Side-chain changes in a minibinder against an N-acetylmuramidase domain-containing protein

The target is an N-acetylmuramidase domain-containing protein.

Target sequence: MVDQMSLKISLEQIEQQAKNLQIETAALRAVIEVECKSSGFNKDGSPVILFERHIMRRRLIENKKSKIADEMMRKRPDLCSKTSGGYGLESVQHLKLQDAVKFDRVSALESCSWGLGQVMGYHWYTLGYESIQDFINAMYKNEAHQLDAMCRYIKVNNLINALKNKDWKAFANGYNGPNYKANSYDIKLANAYKRFAG

Starting binder: MTLEERKEALVDFFREEASEESGKMLRRFLESVIESEELDEERKRAILQDFADFAREAKAAGLSPEEISRYTDLYVRQQNRAGGGH

This is the structural model for those sequences.
């Protein structure tokens, strides 16, 4: 295990990603400050995750394992459910993943959000990773690889132009969803951008 | 208990155990849930029950004010993702 400082993003790495996306470094820094976790890793070196029980059900069905989904909903409604939420404590998220893997590994990994950018595992294919395992390996590597996943998400979901145009409402709508004003994401992004650009 | 009564109890918990801002954030969120025309009553009750379960677990585990306050933000963020996610 490398120490926590070697896992952190450097400004140079942020600049490189901004260059790859053809946006201002200040815009990407604003997105990181507002949208990312303060750390992509737990104290034990594992990536920060959140297990989504309604996604587990969906992934099992989409992966043609509906009978496992039915069984899992009966036995572990905390891990597989039509109803979202039920997250529990941050300290139990990897334990929930370990239990979910016993039912189906691929669906369980796809059902977590991962790392600094909290990118859902089921995006691995559209983000250009070779496999779910390739995505997971990147999430375990360092924050730079976690940021790369977030940047791929921004690109694939056509959010680059919002960042080029400094259209924080359009970005927050696309990245956080239509109810982005509940957490003032557009205002937070604009304020962060001004600080970094100045 | 009515949904309004449950909301008030949860808001009080977050205000007292985390911060005034945490209580205000939860109030705004739960009011939007209760007033929603898109959520049926079963889903509204499930959301409030989720926060009640979290509050109980957070108290038993001795979570810090910062950890408690993050739950509302997390929940709001994840509900917005219901149509697609990150």
């Amino acid at each position: 295990m490398v120490d926590q400082m070697s896992l952190k993003i450097s400004l140079e790495q942020i600049e490189q990603q901004a260059k790859n996306l053809q946006i201002e470094t200040a815009a990407l820094r604003a997105v990181i400050e507002v949208e990312c976790k303060s750390s992509g890793f737990n104290k034990d070196g594992s990536p920060v995750i959140l297990f989504e029980r309604h996604i587990m059900r969906r992934r099992l069905i989409e992966n043609k394992k509906s009978k496992i989904a039915d069984e899992m909903m009966r036995k572990r409604p905390d891990l597989c459910s039509k109803t979202s939420g039920g997250y529990g404590l941050e300290s139990v998220q990897h334990l929930k993943l370990q239990d979910a893997v016993k039912f189906d590994r691929v669906s369980a990994l796809e059902s977590c959000s991962w790392g600094l950018g909290q990118v859902m595992g089921y995006h691995w294919y559209t983000l250009g990773y070779e496999s779910i395992q390739d995505f997971i390996n990147a999430m375990y590597k360092n924050e730079a690889h976690q940021l790369d996943a977030m940047c791929r998400y921004i690109k694939v979901n056509n959010l680059i132009n919002a960042l080029k145009n400094k259209d924080w409402k359009a970005f927050a709508n696309g990245y956080n969803g239509p109810n982005y004003k509940a957490n003032s994401y557009d205002i937070k992004l604009a304020n962060a951008y001004k600080r970094f650009a100045g | 208990m009515t949904l309004e009564e449950r909301k008030e109890a949860l808001v009080d918990f977050f205000r007292e155990e985390a911060s005034e801002e945490s209580g205000k954030m939860l109030r705004r969120f739960l009011e939007s849930v209760i007033e929603s025309e898109e959520l049926d009553e079963e889903r509204k009750r499930a959301i409030l029950q989720d926060f009640a379960d979290f509050a109980r677990e957070a108290k038993a585990a001795g979570l810090s004010p910062e950890e408690i306050s993050r739950y509302t933000d997390l929940y709001v963020r994840q509900q917005n993702r219901a149509g697609g996610g990150h």

Every structure and binding effect described here is a computed prediction rather than a measurement.

1. Problem: In the starting binder, our first baseline, Phe54 on helix 3 rests against the target's Leu89, and Arg70 on helix 4 forms a salt bridge with the target's Glu90. What do F54D and R70V do together? Solution: The mutant is predicted to be very harmful, and the baseline stays. No reliable bound arrangement emerges. Placing a carboxylate beside a leucine while removing a charge pair plausibly explains this, though the two effects cannot be separated.

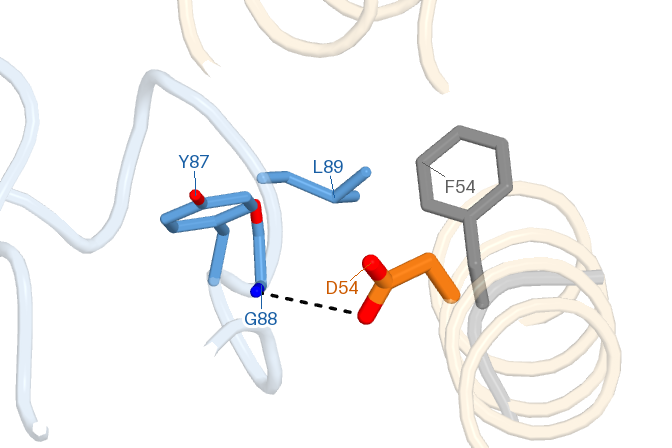
F54D is shown near the target's Tyr87, Gly88 and Leu89, with the old side chain gray, the new one orange and target residues blue. The close-ups each come from a single predicted structure, whose polar contacts are dashed; the description keeps to bonds found in a majority of the models.

2. Problem: The binder's Gly84 has no lasting target contact, while its terminal His86 hydrogen-bonds with the target's Met120, His123 and Tyr175 and leans on Tyr153 and Tyr175. What follows from G84R and H86R? Solution: The pair is predicted to be harmless but no improvement, and is not kept. Arg84 finds no steady partner. Arg86 still reaches the target's His123 and both tyrosines, and bonds to Gly117 instead of Met120, apparently an even trade.

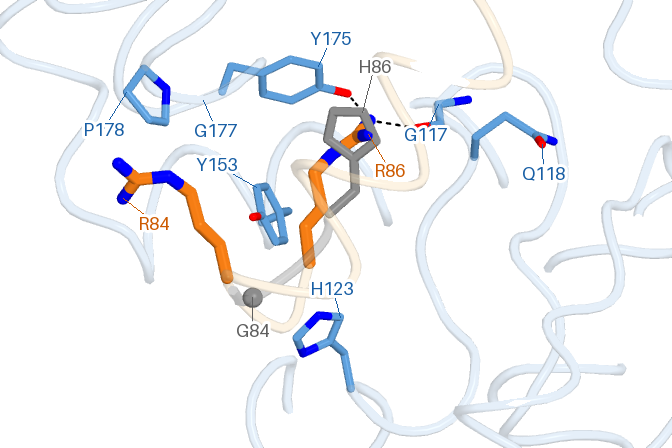
H86R and G84R appear with the target's Gly117, His123, Tyr153 and Tyr175.

3. Problem: Binder Arg70 pairs with target Glu90, and Arg77, also on helix 4, hydrogen-bonds to the target's Glu35 backbone and to Tyr185, against which it lies. How do R70V and R77L fare? Solution: They are predicted to be severely harmful and are dropped. The binder cannot be placed on the target with confidence, probably because valine and leucine side chains supply neither the charge nor the hydrogen bonds of arginine.

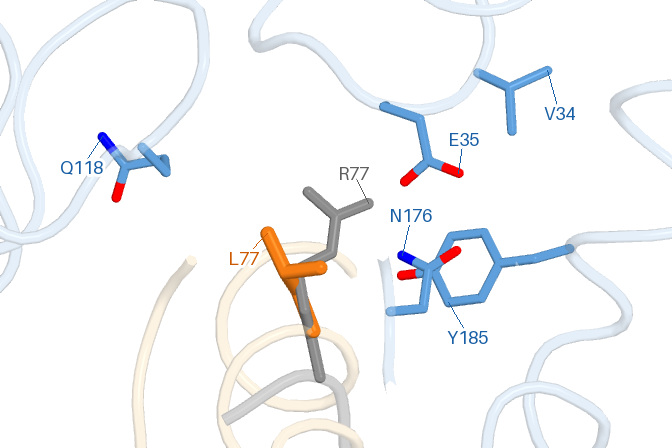
R77L is drawn beside the target's Val34, Glu35 and Tyr185.

4. Problem: On binder helix 3, Ala58 grazes the target's Leu89, while Arg81 on helix 4 has no consistent partner. What happens with A58L and R81Y? Solution: This mutant is predicted to be very harmful and is set aside. It yields no dependable model of the complex. The sparse original contacts do not explain so large an effect.

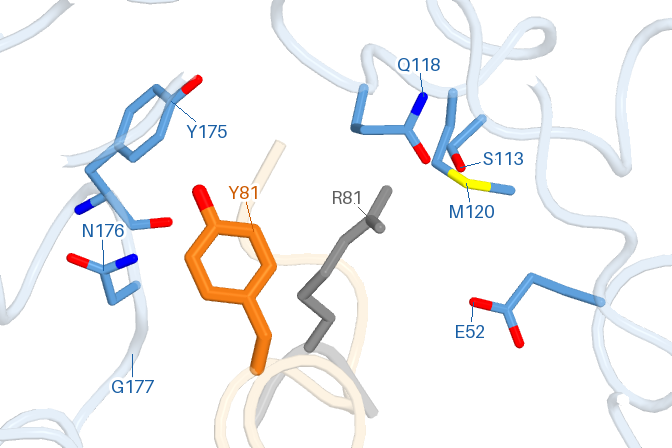
R81Y is overlaid on the baseline's pose, near the target's Glu52, Gln118, Met120 and Tyr175.

5. Problem: Asp50 on binder helix 3 hydrogen-bonds to the target's Gly86 backbone, and Leu74 and Gln78 on helix 4 both sit against the target's Leu50 and Tyr87. What comes of D50S, L74V and Q78M? Solution: The combination is predicted to be harmful, so the baseline holds. Ser50 meets target Gly85 and Met78 keeps both neighbours, but Val74 only brushes target Lys37 and Leu50. The binder shifts, gaining contacts through helix 2 while its His86 loses target Met120 and Tyr175. Shorter side chains at 50 and 74 may seat it less well.

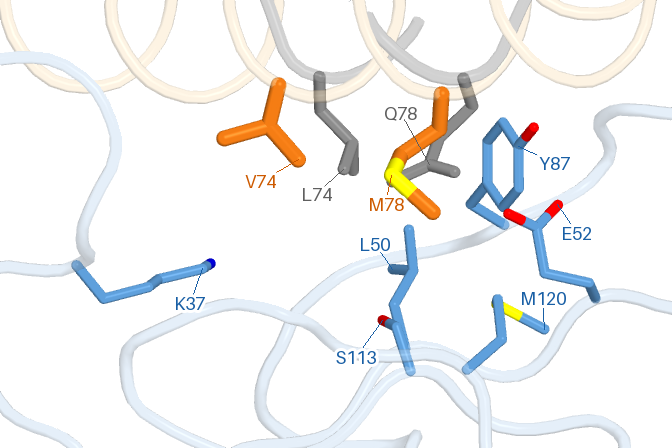
Q78M and L74V are shown with the target's Lys37, Leu50 and Tyr87.

6. Problem: Val76 on binder helix 4 just reaches the target's Asn183. What does V76I do? Solution: The change is predicted to be helpful, and this mutant becomes the baseline. Ile76 fits against Asn183, and binder Asn80 gains a hydrogen bond to target Asn179. Isoleucine keeps valine's branched shape and adds a carbon, which likely closes a small gap.

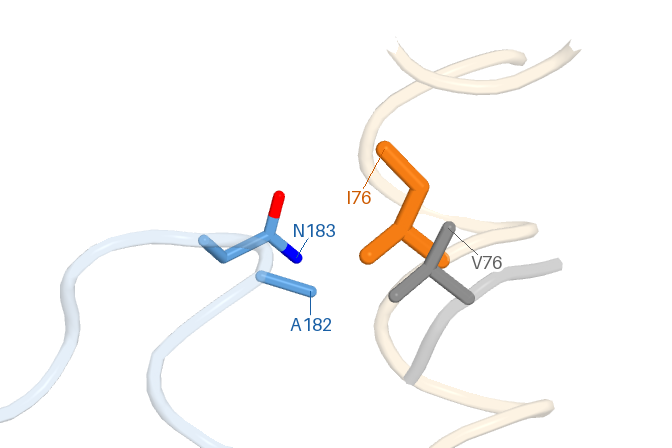
V76I appears beside the target's Ala182 and Asn183.

7. Problem: On binder helix 4, Tyr75 lies against the target's Tyr87, and Ile76 against the target's Asn183. What is the effect of Y75M with I76V? Solution: Together they are predicted to be strongly harmful, and the baseline is unchanged. Both new side chains merely skim their partners, although helix 2 picks up contacts with target Ala182 and Asn183. Loosening adjacent contacts at once may be the cost, but methionine is not tested alone.

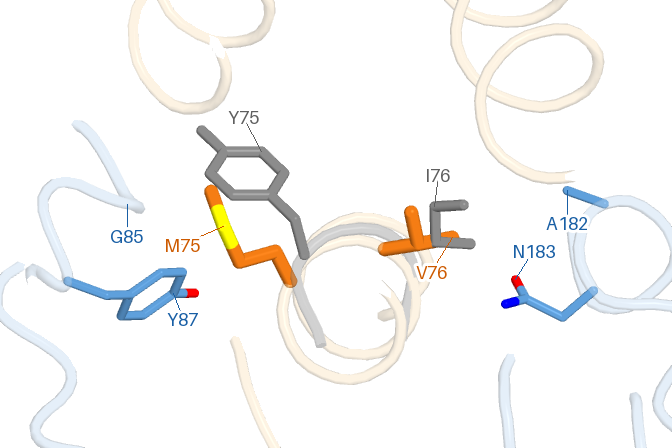
Y75M and I76V are drawn with the target's Gly85, Tyr87, Ala182 and Asn183.

8. Problem: Binder Phe54 contacts target Leu89, and binder Gln79 lightly touches target Ser84. Binder Arg77 hydrogen-bonds to the target's Tyr185 and the backbone of Val34 and Glu35. Where do F54W, R77P and Q79F lead? Solution: The trio is predicted to be very harmful and is discarded. Trp54 engages target Gly88 and Leu89, but Phe79 has no stable contact and Pro77 scarcely reaches target Tyr185. Proline is a reasonable suspect, since it removes arginine's hydrogen bonds and tends to disrupt helices.

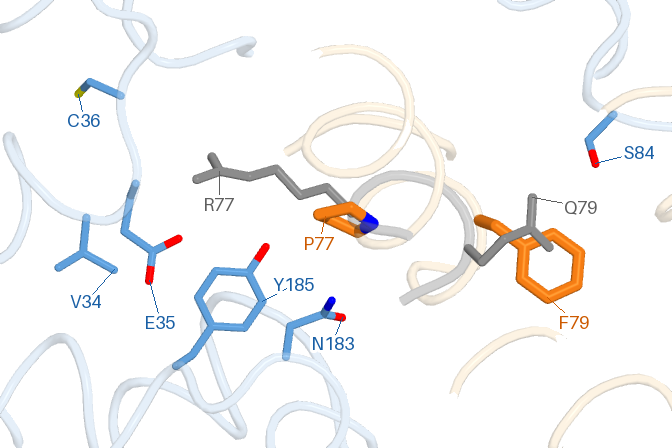
R77P and Q79F are shown with the target's Val34, Glu35, Ser84 and Tyr185.

9. Problem: Arg28 on binder helix 2 makes no persistent target contact, while binder Ile76 rests on target Asn183. What about R28G with I76V? Solution: The predicted effect is neutral, and the baseline keeps Arg28 and Ile76. Gly28 has no steady partner either. In this mutant Val76 does settle against Asn183, which may be why the smaller residue is tolerated.

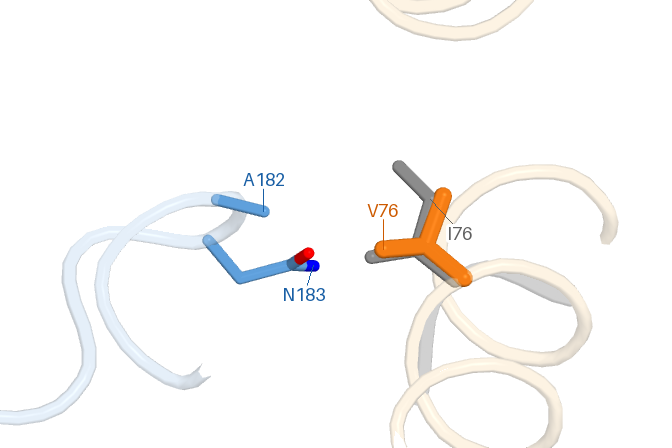
I76V is pictured next to the target's Ala182 and Asn183.

10. Problem: Binder Arg28 still lacks a regular partner, while Phe54 and Tyr75 cover the target's Leu89 and Tyr87, respectively. How does a mutant with R28G, F54Y and Y75M compare? Solution: It is predicted to be helpful, and all three changes enter the baseline. Tyr54 and Met75 preserve the packing, and Gly28 grazes target Ala182 and Asn183. Binder Met25, Ser32 and Arg70 gain hydrogen bonds to target Asn183, Asn179 and Lys37, respectively, although binder Arg77 loses those to target Glu35 and Tyr185. Glycine may let helix 2 approach more closely, but no single change can take the credit. Compared with mutant 7, this suggests that the fate of Y75M depends on its company.

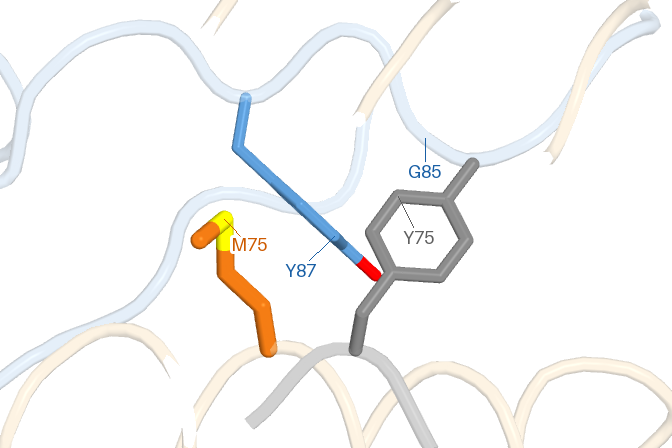
Y75M appears with the target's Gly85 and Tyr87.

11. Problem: The backbone of binder Met25 bonds to target Asn183, and binder Asp73 brushes target Lys37. Tyr71 on helix 4 nestles among the target's Leu50, Gly88, Leu89 and Glu90, hydrogen-bonding to Gly88 and Gln93. What do M25F, Y71H and D73E bring? Solution: They are predicted to be harmless, with no gain, and are not adopted. Phe25 adds packing against target Asn183 and Tyr185. His71 bonds to the target's Gly88 and Glu90 backbone but gives up Leu50, and Glu73 holds nothing steadily. Gains and losses seem to cancel.

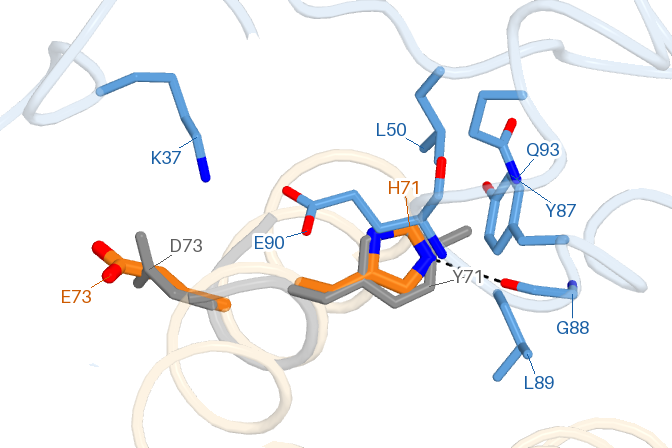
Y71H and D73E are drawn among the target's Lys37, Leu50, Gly88, Leu89, Glu90 and Gln93.

12. Problem: Late in binder helix 4, Asn80 hydrogen-bonds to the target's Asn179, and Gly83 has no lasting contact. What results from N80D and G83L? Solution: The pair is predicted to be helpful and joins the baseline. Asp80 keeps the bond, while Leu83 finds no regular partner. Binder Met25 now lies against target Asn183 and Tyr185, and binder Gln79 bonds to target Ser84, though binder Arg81 loses its packing with target Asn176. Aspartate may accept the hydrogen bond better, or leucine may steady the helix more than glycine does.

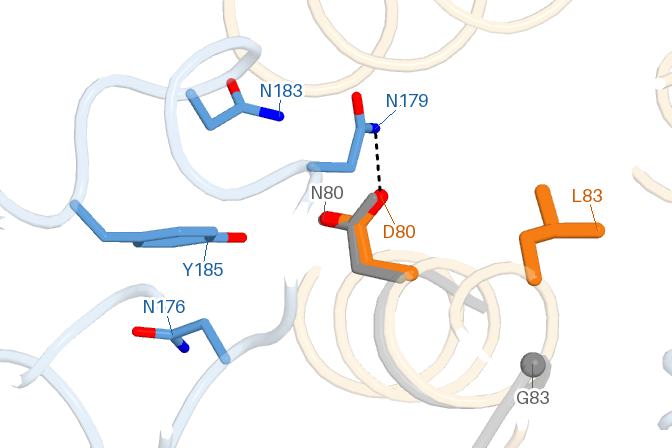
N80D and G83L are shown near the target's Asn176, Asn179, Asn183 and Tyr185.

13. Problem: Binder Asp50 bonds to the target's Gly86 backbone. Binder Arg77 now forms a salt bridge with the target's Glu35, bonds to its Val34 backbone and lies along its Tyr185. How do D50P and R77F play out? Solution: A very harmful effect is predicted, and neither is kept. Pro50 rests on target Gly85 and Tyr87, and Phe77 on target Gln118 and Tyr175. This packing apparently cannot replace the lost polar bonds, and proline may also strain helix 3.

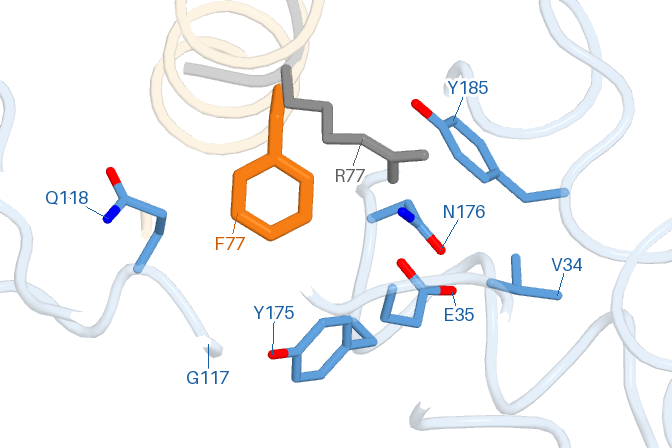
R77F appears with the target's Val34, Glu35, Gln118, Tyr175 and Tyr185.

14. Problem: Binder Asp50 bonds to target Gly86, binder Tyr54 covers target Leu89, and binder Leu74 meets target Leu50 and Gln118. What should we expect of D50P, Y54Q and L74F? Solution: The set is predicted to be severely harmful, leaving the baseline in place. Pro50 again trades a hydrogen bond for packing, and Gln54 hardly reaches Leu89. Phe74 adds target Val48 and Ile49, yet binder Arg70, Gln78 and Arg81 lose hydrogen bonds. The larger ring may displace its neighbours, though the other changes could matter as much.

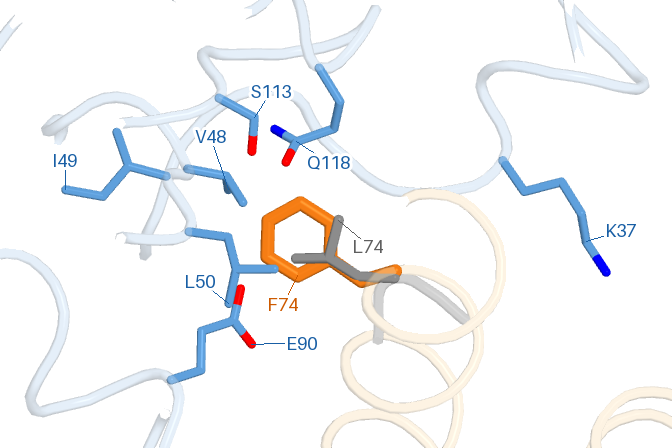
L74F is drawn against the target's Val48, Ile49, Leu50 and Gln118.

15. Problem: Phe29 on binder helix 2 makes only glancing contact with the target's Asn183. What does F29S do? Solution: This lone change is predicted to be very harmful and is rejected. Ser29 still grazes Asn183, so the direct contact explains little. Elsewhere contacts rearrange, with binder Met25 losing target Tyr185 and binder Ser32 losing its bond to target Asn179. Perhaps the ring supports the binder's own fold and positions helix 2.

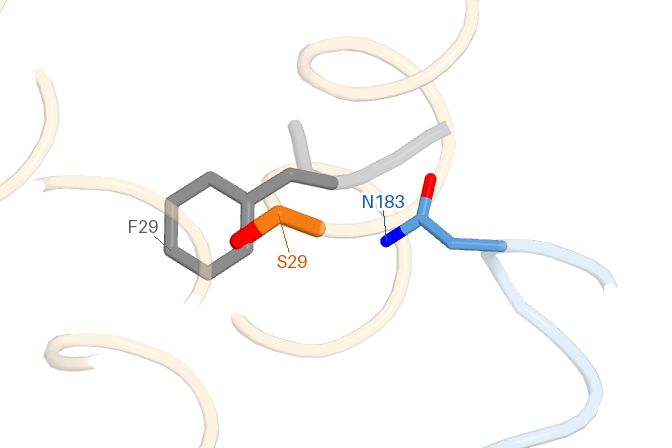
F29S is shown beside the target's Asn183.

16. Problem: On binder helix 4, Glu67 skims the target's Glu90, and Arg81 now hydrogen-bonds to the target's backbone at Gln118 and Tyr175. What happens with E67K and R81G? Solution: The mutant is predicted to be highly harmful, and the baseline stands. Neither new residue holds a contact, even though lysine's charge complements Glu90. Losing arginine's bonds and putting a flexible glycine in the helix are plausible causes.

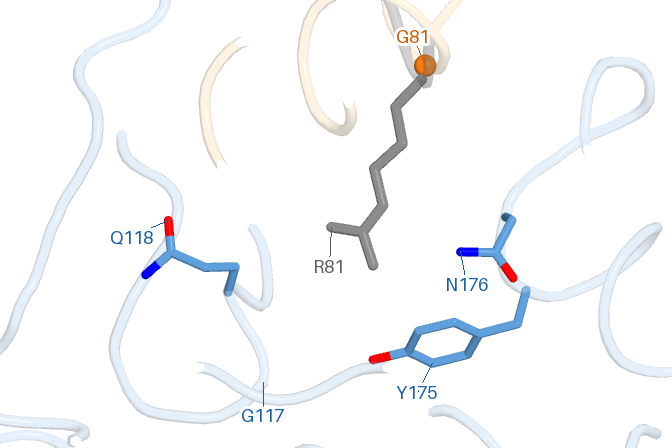
R81G appears with the target's Gly117, Gln118, Tyr175 and Asn176.

The best design overall is mutant 12, which carries R28G, F54Y, Y75M, V76I, N80D and G83L. It is predicted to be far better than the start, with a confidently modelled interface.

Final binder: MTLEERKEALVDFFREEASEESGKMLRGFLESVIESEELDEERKRAILQDFADYAREAKAAGLSPEEISRYTDLMIRQQDRALGGH

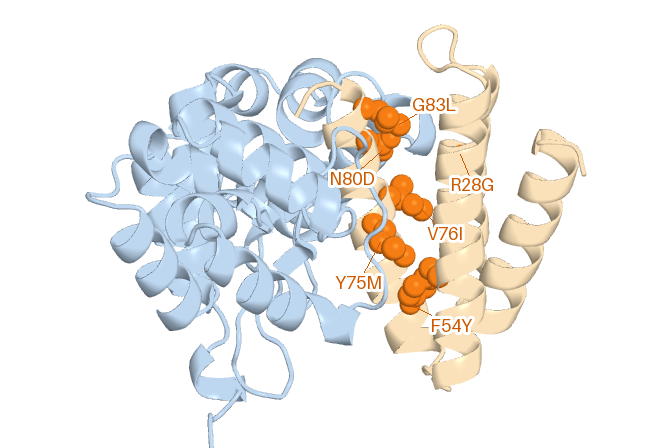
The whole final complex is shown with the target pale blue, the binder pale orange and the side chains that differ from the start as orange spheres.

What does this target want from a binder? The predictions favor an interface carried by helix 4, with packing residues flanked by polar ones. Binder Tyr71 and Leu74 cover target Leu50, while Met75 and Ile76 meet target Tyr87 and Asn183, respectively. Around them, the binder's Arg70, Asp73 and Arg77 pair with the target's Glu90, Lys37 and Glu35, in that order. Binder Gln78, Gln79 and Asp80 supply hydrogen bonds, and the long side chain of Arg81 reaches the target's backbone.

On helix 3, the predictions favor aspartate at 50 for the target's Gly86 backbone and an aromatic ring at 54 for its Leu89. On helix 2, they favor Met25, Gly28 and Ser32 facing the target's stretch from Asn179 to Tyr185, with Phe29 retained despite its slight contact.

They disfavor serine at binder position 29, the only harmful change tested alone. Evidence from combined changes also argues against replacing the arginines at 70, 77 and 81, putting proline in the contact helices, placing aspartate or glutamine at 54, or resizing Leu74. Extra contacts at one position are not expected to help if the surrounding hydrogen bonds and charge pairs are lost.